Designing a nanobody against a RelE/ParE family toxin

The target is a type II toxin-antitoxin system RelE/ParE family toxin from Azonexus hydrophilus.

Target sequence: MKLRFLPLARVELRAATAYYKAINPELAVTFKNEALDVRKLIEQHPEAWHPVELPYRQCRFHRFPYAFIYEVLETEIIVVAVPHLMQKPGYWHDRLGL

Starting nanobody, numbered sequentially along the chain: QVKLEESGGGSVQTGGSLRLTCAASGRTSGVDLVGWFRQAPGKEREFVSGIFVMSGFTGYADSVKGRFTISRDNAKNTVDLQMNSLKPEDTAIYYCAAIMPGPGGNPSRKIIYWGQGTQVTVSS

Structure prediction before any mutation:
Amino acid sequence: MKLRFLPLARVELRAATAYYKAINPELAVTFKNEALDVRKLIEQHPEAWHPVELPYRQCRFHRFPYAFIYEVLETEIIVVAVPHLMQKPGYWHDRLGL
Amino acid sequence: QVKLEESGGGSVQTGGSLRLTCAASGRTSGVDLVGWFRQAPGKEREFVSGIFVMSGFTGYADSVKGRFTISRDNAKNTVDLQMNSLKPEDTAIYYCAAIMPGPGGNPSRKIIYWGQGTQVTVSS
Repeated sequence: MKLRFLPLARVELRAATAYYKAINPELAVTFKNEALDVRKLIEQHPEAWHPVELPYRQCRFHRFPYAFIYEVLETEIIVVAVPHLMQKPGYWHDRLGL
Repeated sequence: QVKLEESGGGSVQTGGSLRLTCAASGRTSGVDLVGWFRQAPGKEREFVSGIFVMSGFTGYADSVKGRFTISRDNAKNTVDLQMNSLKPEDTAIYYCAAIMPGPGGNPSRKIIYWGQGTQVTVSS
């Protein structure tokens, strides 16, 4: 099953990466590697994580205070947001017309 | 709103050890990372080590990996840096820092609270 990121979710992922790079380049590498691992977990087990708000599910990073918010569709998986876990719940609704 | 106080600095010989402590007070909500930076004479301030508030994950600069260990004590609200196998190049003012991201994780808008710094001097 194919996984893709919404444009604003890609922006969020890049912004988080840049934030850690500005602190220390090795933190950014570790962040990117965990993002790849979380993507693989979602691809392998799309419905393993409980919905935070139907139909949207959340898979948290272990090391970094981030998550992927995603929806499982018939033929693809869409990451709709990459929140910092201290952000207001549901801030990403506007990008989806909700 | 966050106040940070460092302690534990001093002078040691090459190969010696020191333990730095950072005590945090005030409003700590929103802090992503608490860590240590250092500044040697004539150099820019550089990252040494950090611990993530939510996960407890630790990060280290390559120059200190295997020699320094960061830890936290939630009961005392402190973050410690154990420095072993010290070298003259570790000589610097060490600053505790509390870092929070800007809106949307923008690095140009991050907020950093600094302590006053504590001197570490490693003699040959």

All structures and effects on binding described here are computed by a model, not measured.

1. The first substitution is Gly59Tyr, in the binder's CDR2, where glycine only grazes target Leu27. It is predicted to improve binding, and the variant becomes the template, the best design so far, on which further substitutions are made. Tyr59 lies against target Glu26 and Leu27 and hydrogen-bonds to their backbone, while binder Phe52 also reaches Leu27. The ring probably fills space that glycine leaves empty beside this helix.

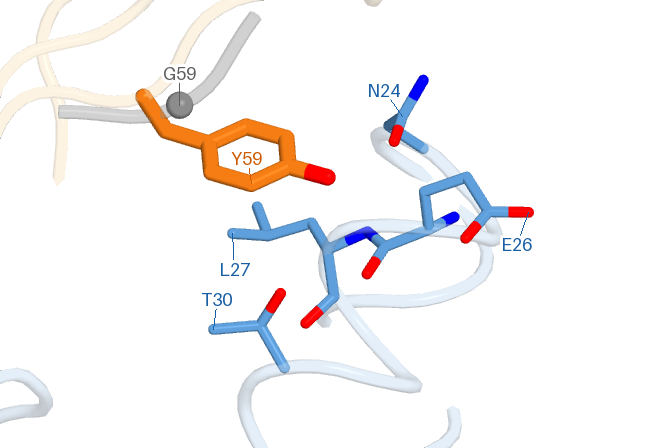
Gly59Tyr beside target Glu26, Leu27 and Thr30, with the old residue gray, the new one orange and target residues blue. Only one of the repeated predictions is pictured each time, with dashes for its possible hydrogen bonds; the text follows the consensus of the predictions, so the two can differ.

2. Ser55Asp changes a CDR2 serine that rests on target Arg63 and hydrogen-bonds to its backbone. The variant scores far below the template. Aspartate merely brushes target His62, and binder Phe52, Met54 and Phe57 each lose some packing. A carboxylate cannot donate a hydrogen bond as a hydroxyl can, which may loosen the loop.

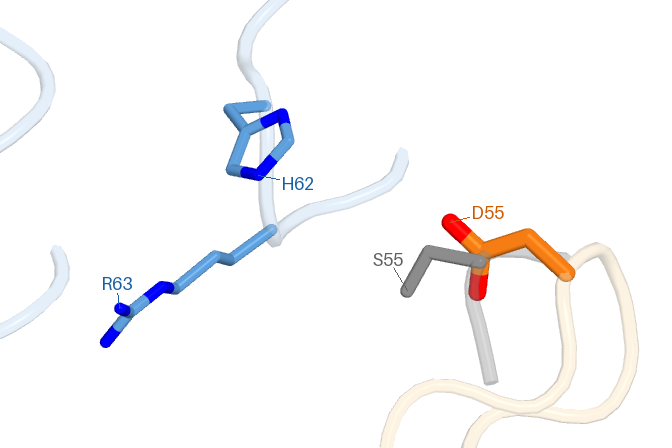
Ser55Asp with target His62 and Arg63.

3. In CDR1, Asp32Ser replaces an aspartate that hydrogen-bonds to target Tyr19 and Tyr20. Binding is predicted to be greatly impaired. The complex cannot be modelled with confidence, so the new contacts are unknown, but serine may be too short to reach the tyrosine hydroxyls.

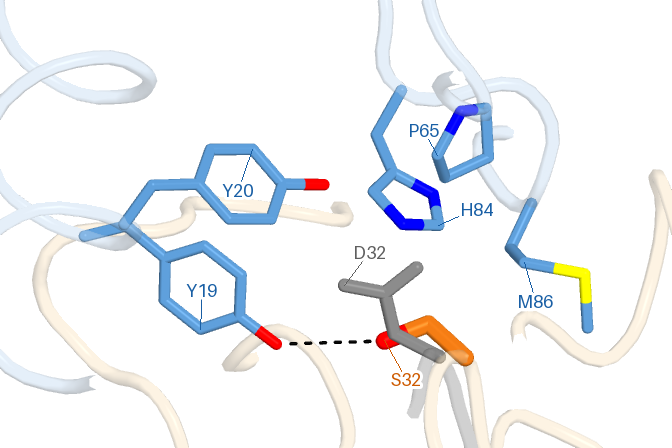
Asp32Ser with target Tyr19, Tyr20 and His84.

4. Asp32Ile puts a branched hydrocarbon in place of the same partner of target Tyr19 and Tyr20. It scores far below the template, again without a reliable pose. Isoleucine's side chain cannot form hydrogen bonds, which suggests that hydrophobic bulk is no replacement for polar contacts here.

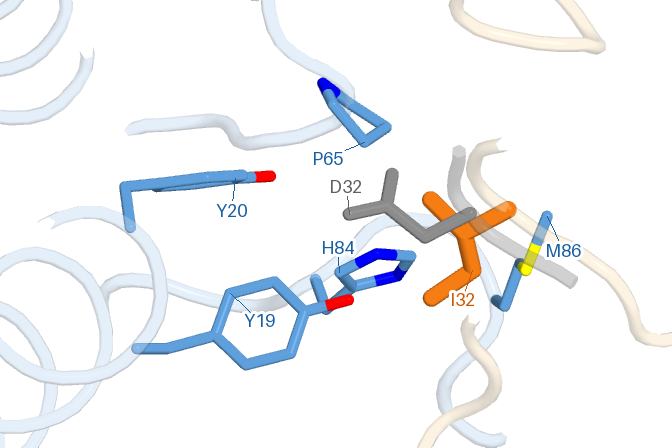
Asp32Ile laid onto the template's pose, near target Tyr19, Tyr20 and His84.

5. Phe57Asp exchanges a CDR2 ring that sits against target Thr30, Arg63 and Phe64. The substitution is predicted to impair binding severely, and the binder's placement becomes uncertain. A small, charged group presumably cannot cover the surface that the ring covers, even with an arginine nearby.

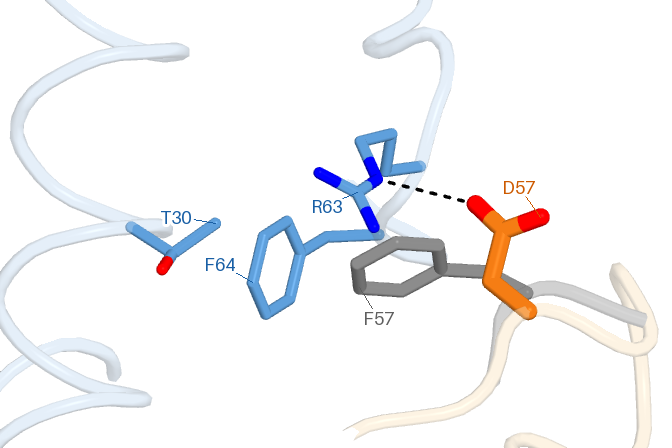
Phe57Asp with target Thr30, Arg63 and Phe64.

6. Ile99Lys alters a CDR3 residue in contact with target Tyr19 and Ile23. This design scores far below the template and yields no trustworthy structure. The likely cost is pressing a charge against a hydrophobic part of the helix.

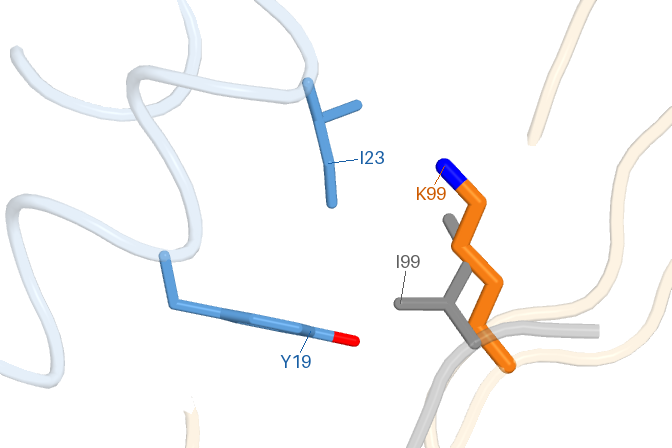
Ile99Lys with target Tyr19 and Ile23.

7. Asn106Thr, also in CDR3, replaces a residue that only skims target Gln87. Predicted binding is essentially unchanged, and the template keeps asparagine. Threonine touches Gln87 just as lightly, although binder Pro107 gains contact with target Tyr66. The position seems peripheral.

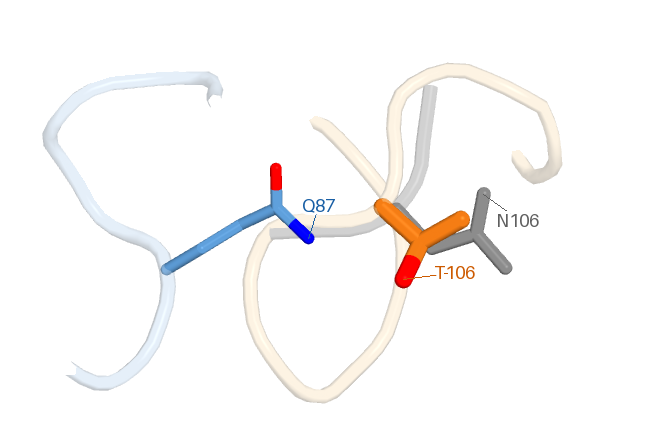
Asn106Thr with target Gln87.

8. Phe57Tyr adds a hydroxyl to the ring that meets target Thr30, Arg63 and Phe64. The variant scores about level with the template, so phenylalanine stays. Tyr57 retains only Arg63 among these partners, while binder Asp32 settles against target Tyr20. Keeping an aromatic ring may be what makes the change tolerable.

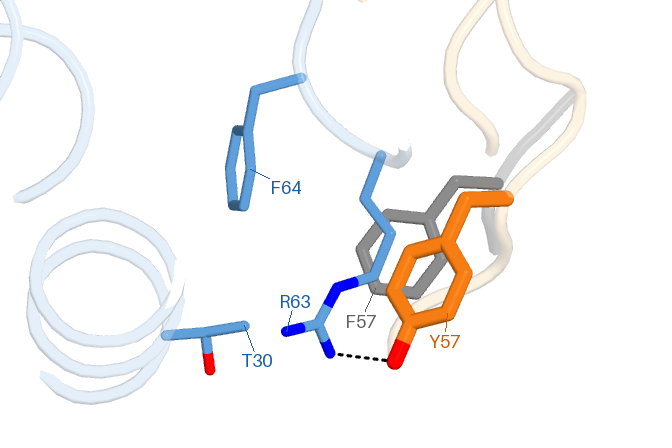
Phe57Tyr with target Thr30, Arg63 and Phe64.

9. Phe52Asp changes the CDR2 residue nestled among target Tyr20, Leu27, Phe64 and Pro65. It is predicted to impair binding greatly. The binder shifts: Asp52 hydrogen-bonds to target His84, and binder Asp32 loses its bonds to target Tyr19 and Tyr20. The hydrophobic cluster probably cannot accommodate a charge, and fresh packing elsewhere does not compensate.

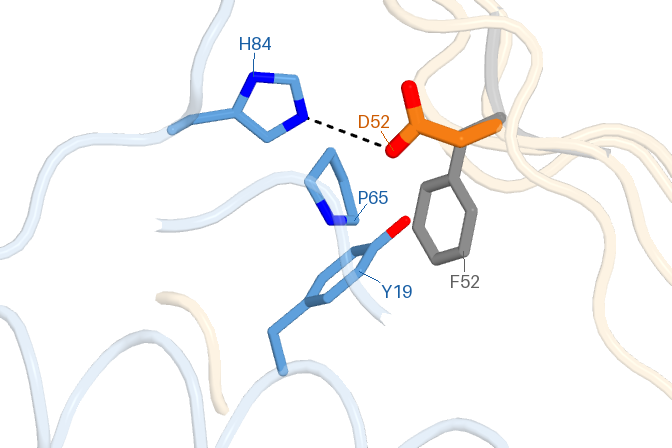
Phe52Asp, with the template laid onto the variant's pose, near target Tyr19, Pro65 and His84.

10. Tyr59Arg replaces the tyrosine from round 1, which lies along target Glu26 and Leu27 and bonds to their backbone. The result scores far below the template. Arginine still touches these residues and forms a salt bridge with Glu26, but the backbone hydrogen bonds disappear. An ion pair competing with water may be worth much less than a well-seated ring and its hydroxyl.

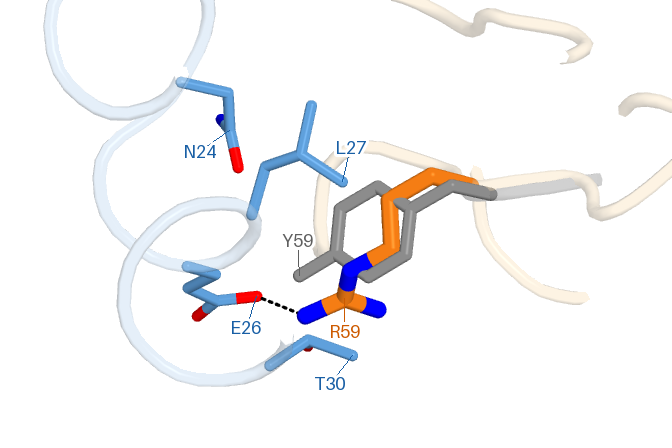
Tyr59Arg with target Glu26, Leu27 and Thr30.

11. Pro101Glu substitutes a CDR3 proline that leans on target His84. Predicted binding is strongly impaired, and no dependable pose emerges. Proline restricts the backbone, so it may be shaping the loop, though the added charge could also be responsible.

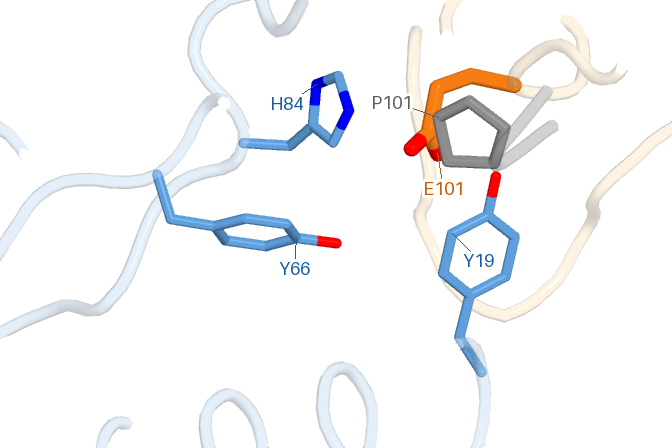
Pro101Glu with target Tyr19, Tyr66 and His84.

12. Asp32Glu lengthens the acid that bonds to target Tyr19 and Tyr20. It scores below the template. Glutamate preserves those bonds, adds one to target His84 and reaches Pro65, but binder Met54 and Phe57 lose contact with target Pro65 and Phe64, respectively. The carboxylate appears to suit this site, while the extra length may disturb neighbouring packing.

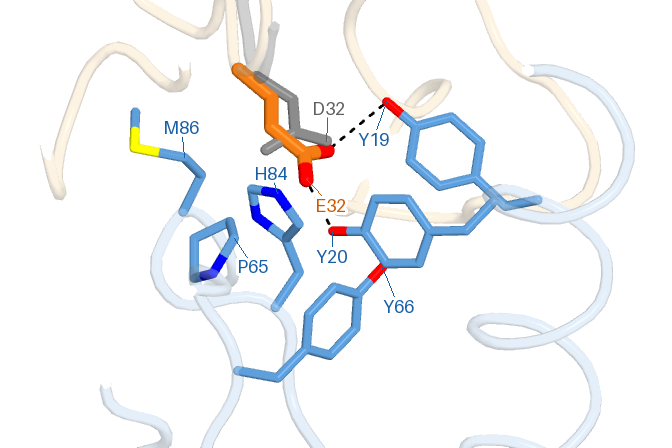
Asp32Glu with target Tyr19, Tyr20, Pro65 and His84.

13. Phe52Glu returns to the ring surrounded by target Tyr20, Leu27, Phe64 and Pro65. The variant scores far below the template and cannot be placed reliably. Together with round 9, this suggests that an acid of either length is a poor exchange for nonpolar packing here.

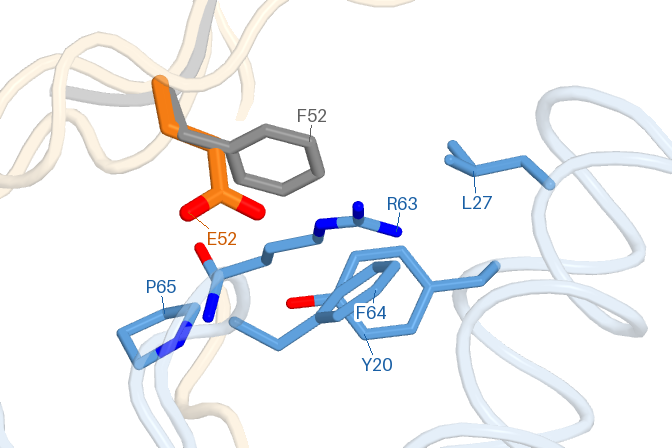
Phe52Glu laid onto the template's pose, among target Tyr20, Leu27, Phe64 and Pro65.

14. Phe57Leu swaps the ring against target Thr30, Arg63 and Phe64 for an aliphatic side chain. It is predicted to impair binding sharply. Leucine reaches only Arg63, binder Ser55 loses its hold on that residue, and binder Tyr59 loses its bond to the backbone of target Leu27. Tyrosine also contacts only Arg63 yet is tolerated, so a flat ring may matter for supporting the rest of CDR2.

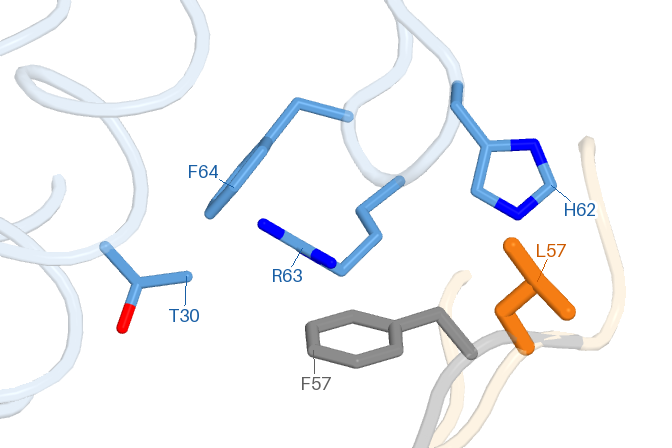
Phe57Leu with target Thr30, Arg63 and Phe64.

15. Ser55Glu replaces the serine bonded to the backbone of target Arg63. This design scores below the template. Glutamate stretches across target Arg63, Phe64 and Pro65 without that bond, and binder Met54 comes away from target Pro65, Leu85 and Met86. As in round 2, the missing hydroxyl and disturbed packing are plausible causes.

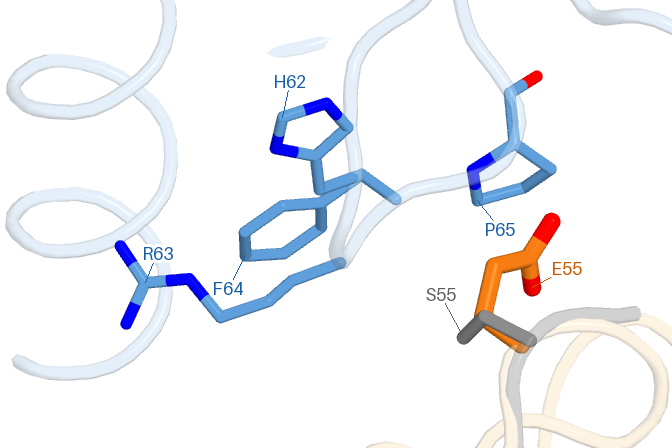
Ser55Glu with target Arg63, Phe64 and Pro65.

16. Ser55Thr adds a methyl group to the same serine at target Arg63. It is predicted to improve binding and joins Tyr59 in the template. Threonine keeps the backbone hydrogen bond and also meets target Pro65, a combination that probably explains the gain. Binder Asp32 acquires a bond to target His84, but it does so with Ser55Asp and Ser55Glu too, so that bond alone is not enough.

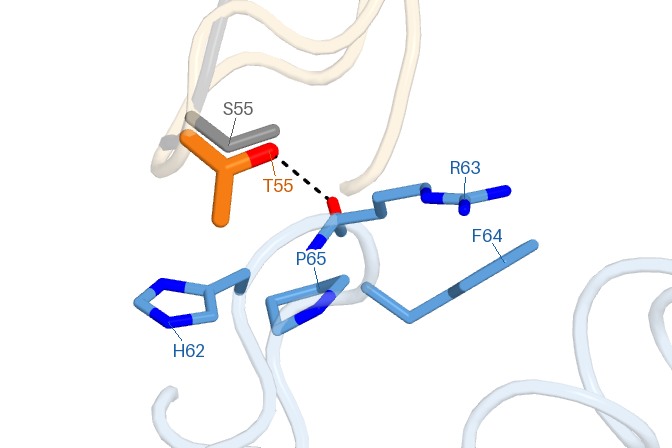
Ser55Thr with target Arg63, Phe64 and Pro65.

17. Lys110Leu changes a CDR3 lysine lying against target Tyr19. The variant scores above the template and replaces it. Leucine covers target Tyr19, Ala22 and Ile23; elsewhere, binder Tyr59 gains target Thr30 and binder Ile99 parts from Tyr19. A nonpolar side chain likely matches this helix face better than a charged one.

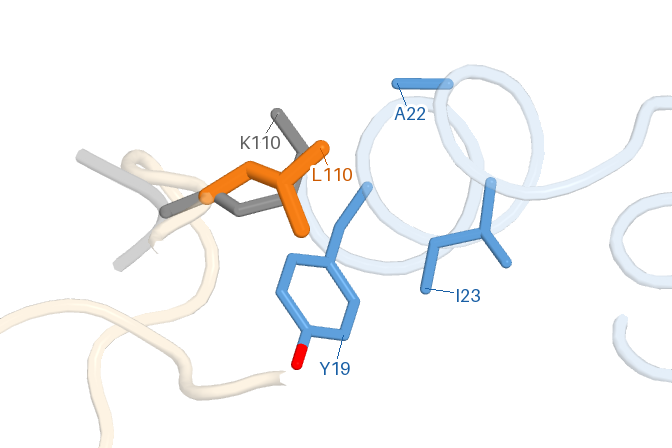
Lys110Leu with target Tyr19, Ala22 and Ile23.

The best design overall is Gly59Tyr/Ser55Thr/Lys110Leu. It scores far above the starting nanobody, and its interface is predicted with confidence.

Final sequence: QVKLEESGGGSVQTGGSLRLTCAASGRTSGVDLVGWFRQAPGKEREFVSGIFVMTGFTYYADSVKGRFTISRDNAKNTVDLQMNSLKPEDTAIYYCAAIMPGPGGNPSRLIIYWGQGTQVTVSS

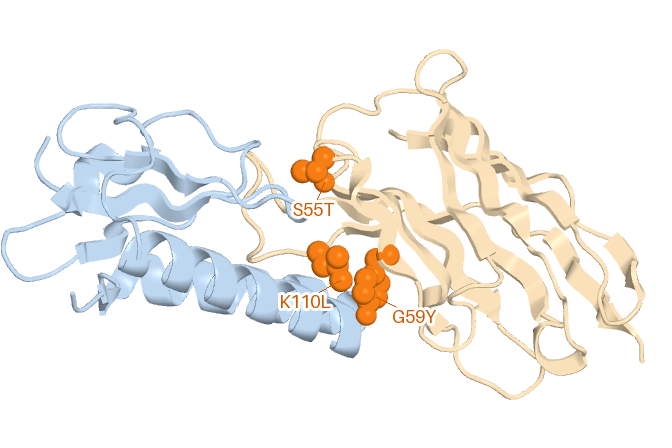
The final complex, with the target pale blue, the binder pale orange and the side chains of Gly59Tyr/Ser55Thr/Lys110Leu as orange spheres.

Against this target, the predictions favor nonpolar packing secured by well-placed hydrogen bonds. In the binder's CDR2, they favor phenylalanine at 52 among target Tyr20, Leu27, Phe64 and Pro65, an aromatic ring at 57, and tyrosine at 59 along the helix bearing Glu26. Position 55 does best with a small hydroxyl side chain, preferably threonine, bonded to the backbone of target Arg63. In CDR1, aspartate at 32 is the preferred partner for target Tyr19, Tyr20 and His84. In CDR3, the predictions favor proline at 101 and hydrophobic residues at 99 and 110, facing the target's Tyr19 and Ile23 patch.

They disfavor acids at binder positions 52, 55, 57 and 101, lysine at 99 or 110, arginine at 59, leucine at 57, and removing or lengthening the acid at 32. An added salt bridge or contact is a poor predicted trade when it costs a backbone hydrogen bond or a neighbour's close fit.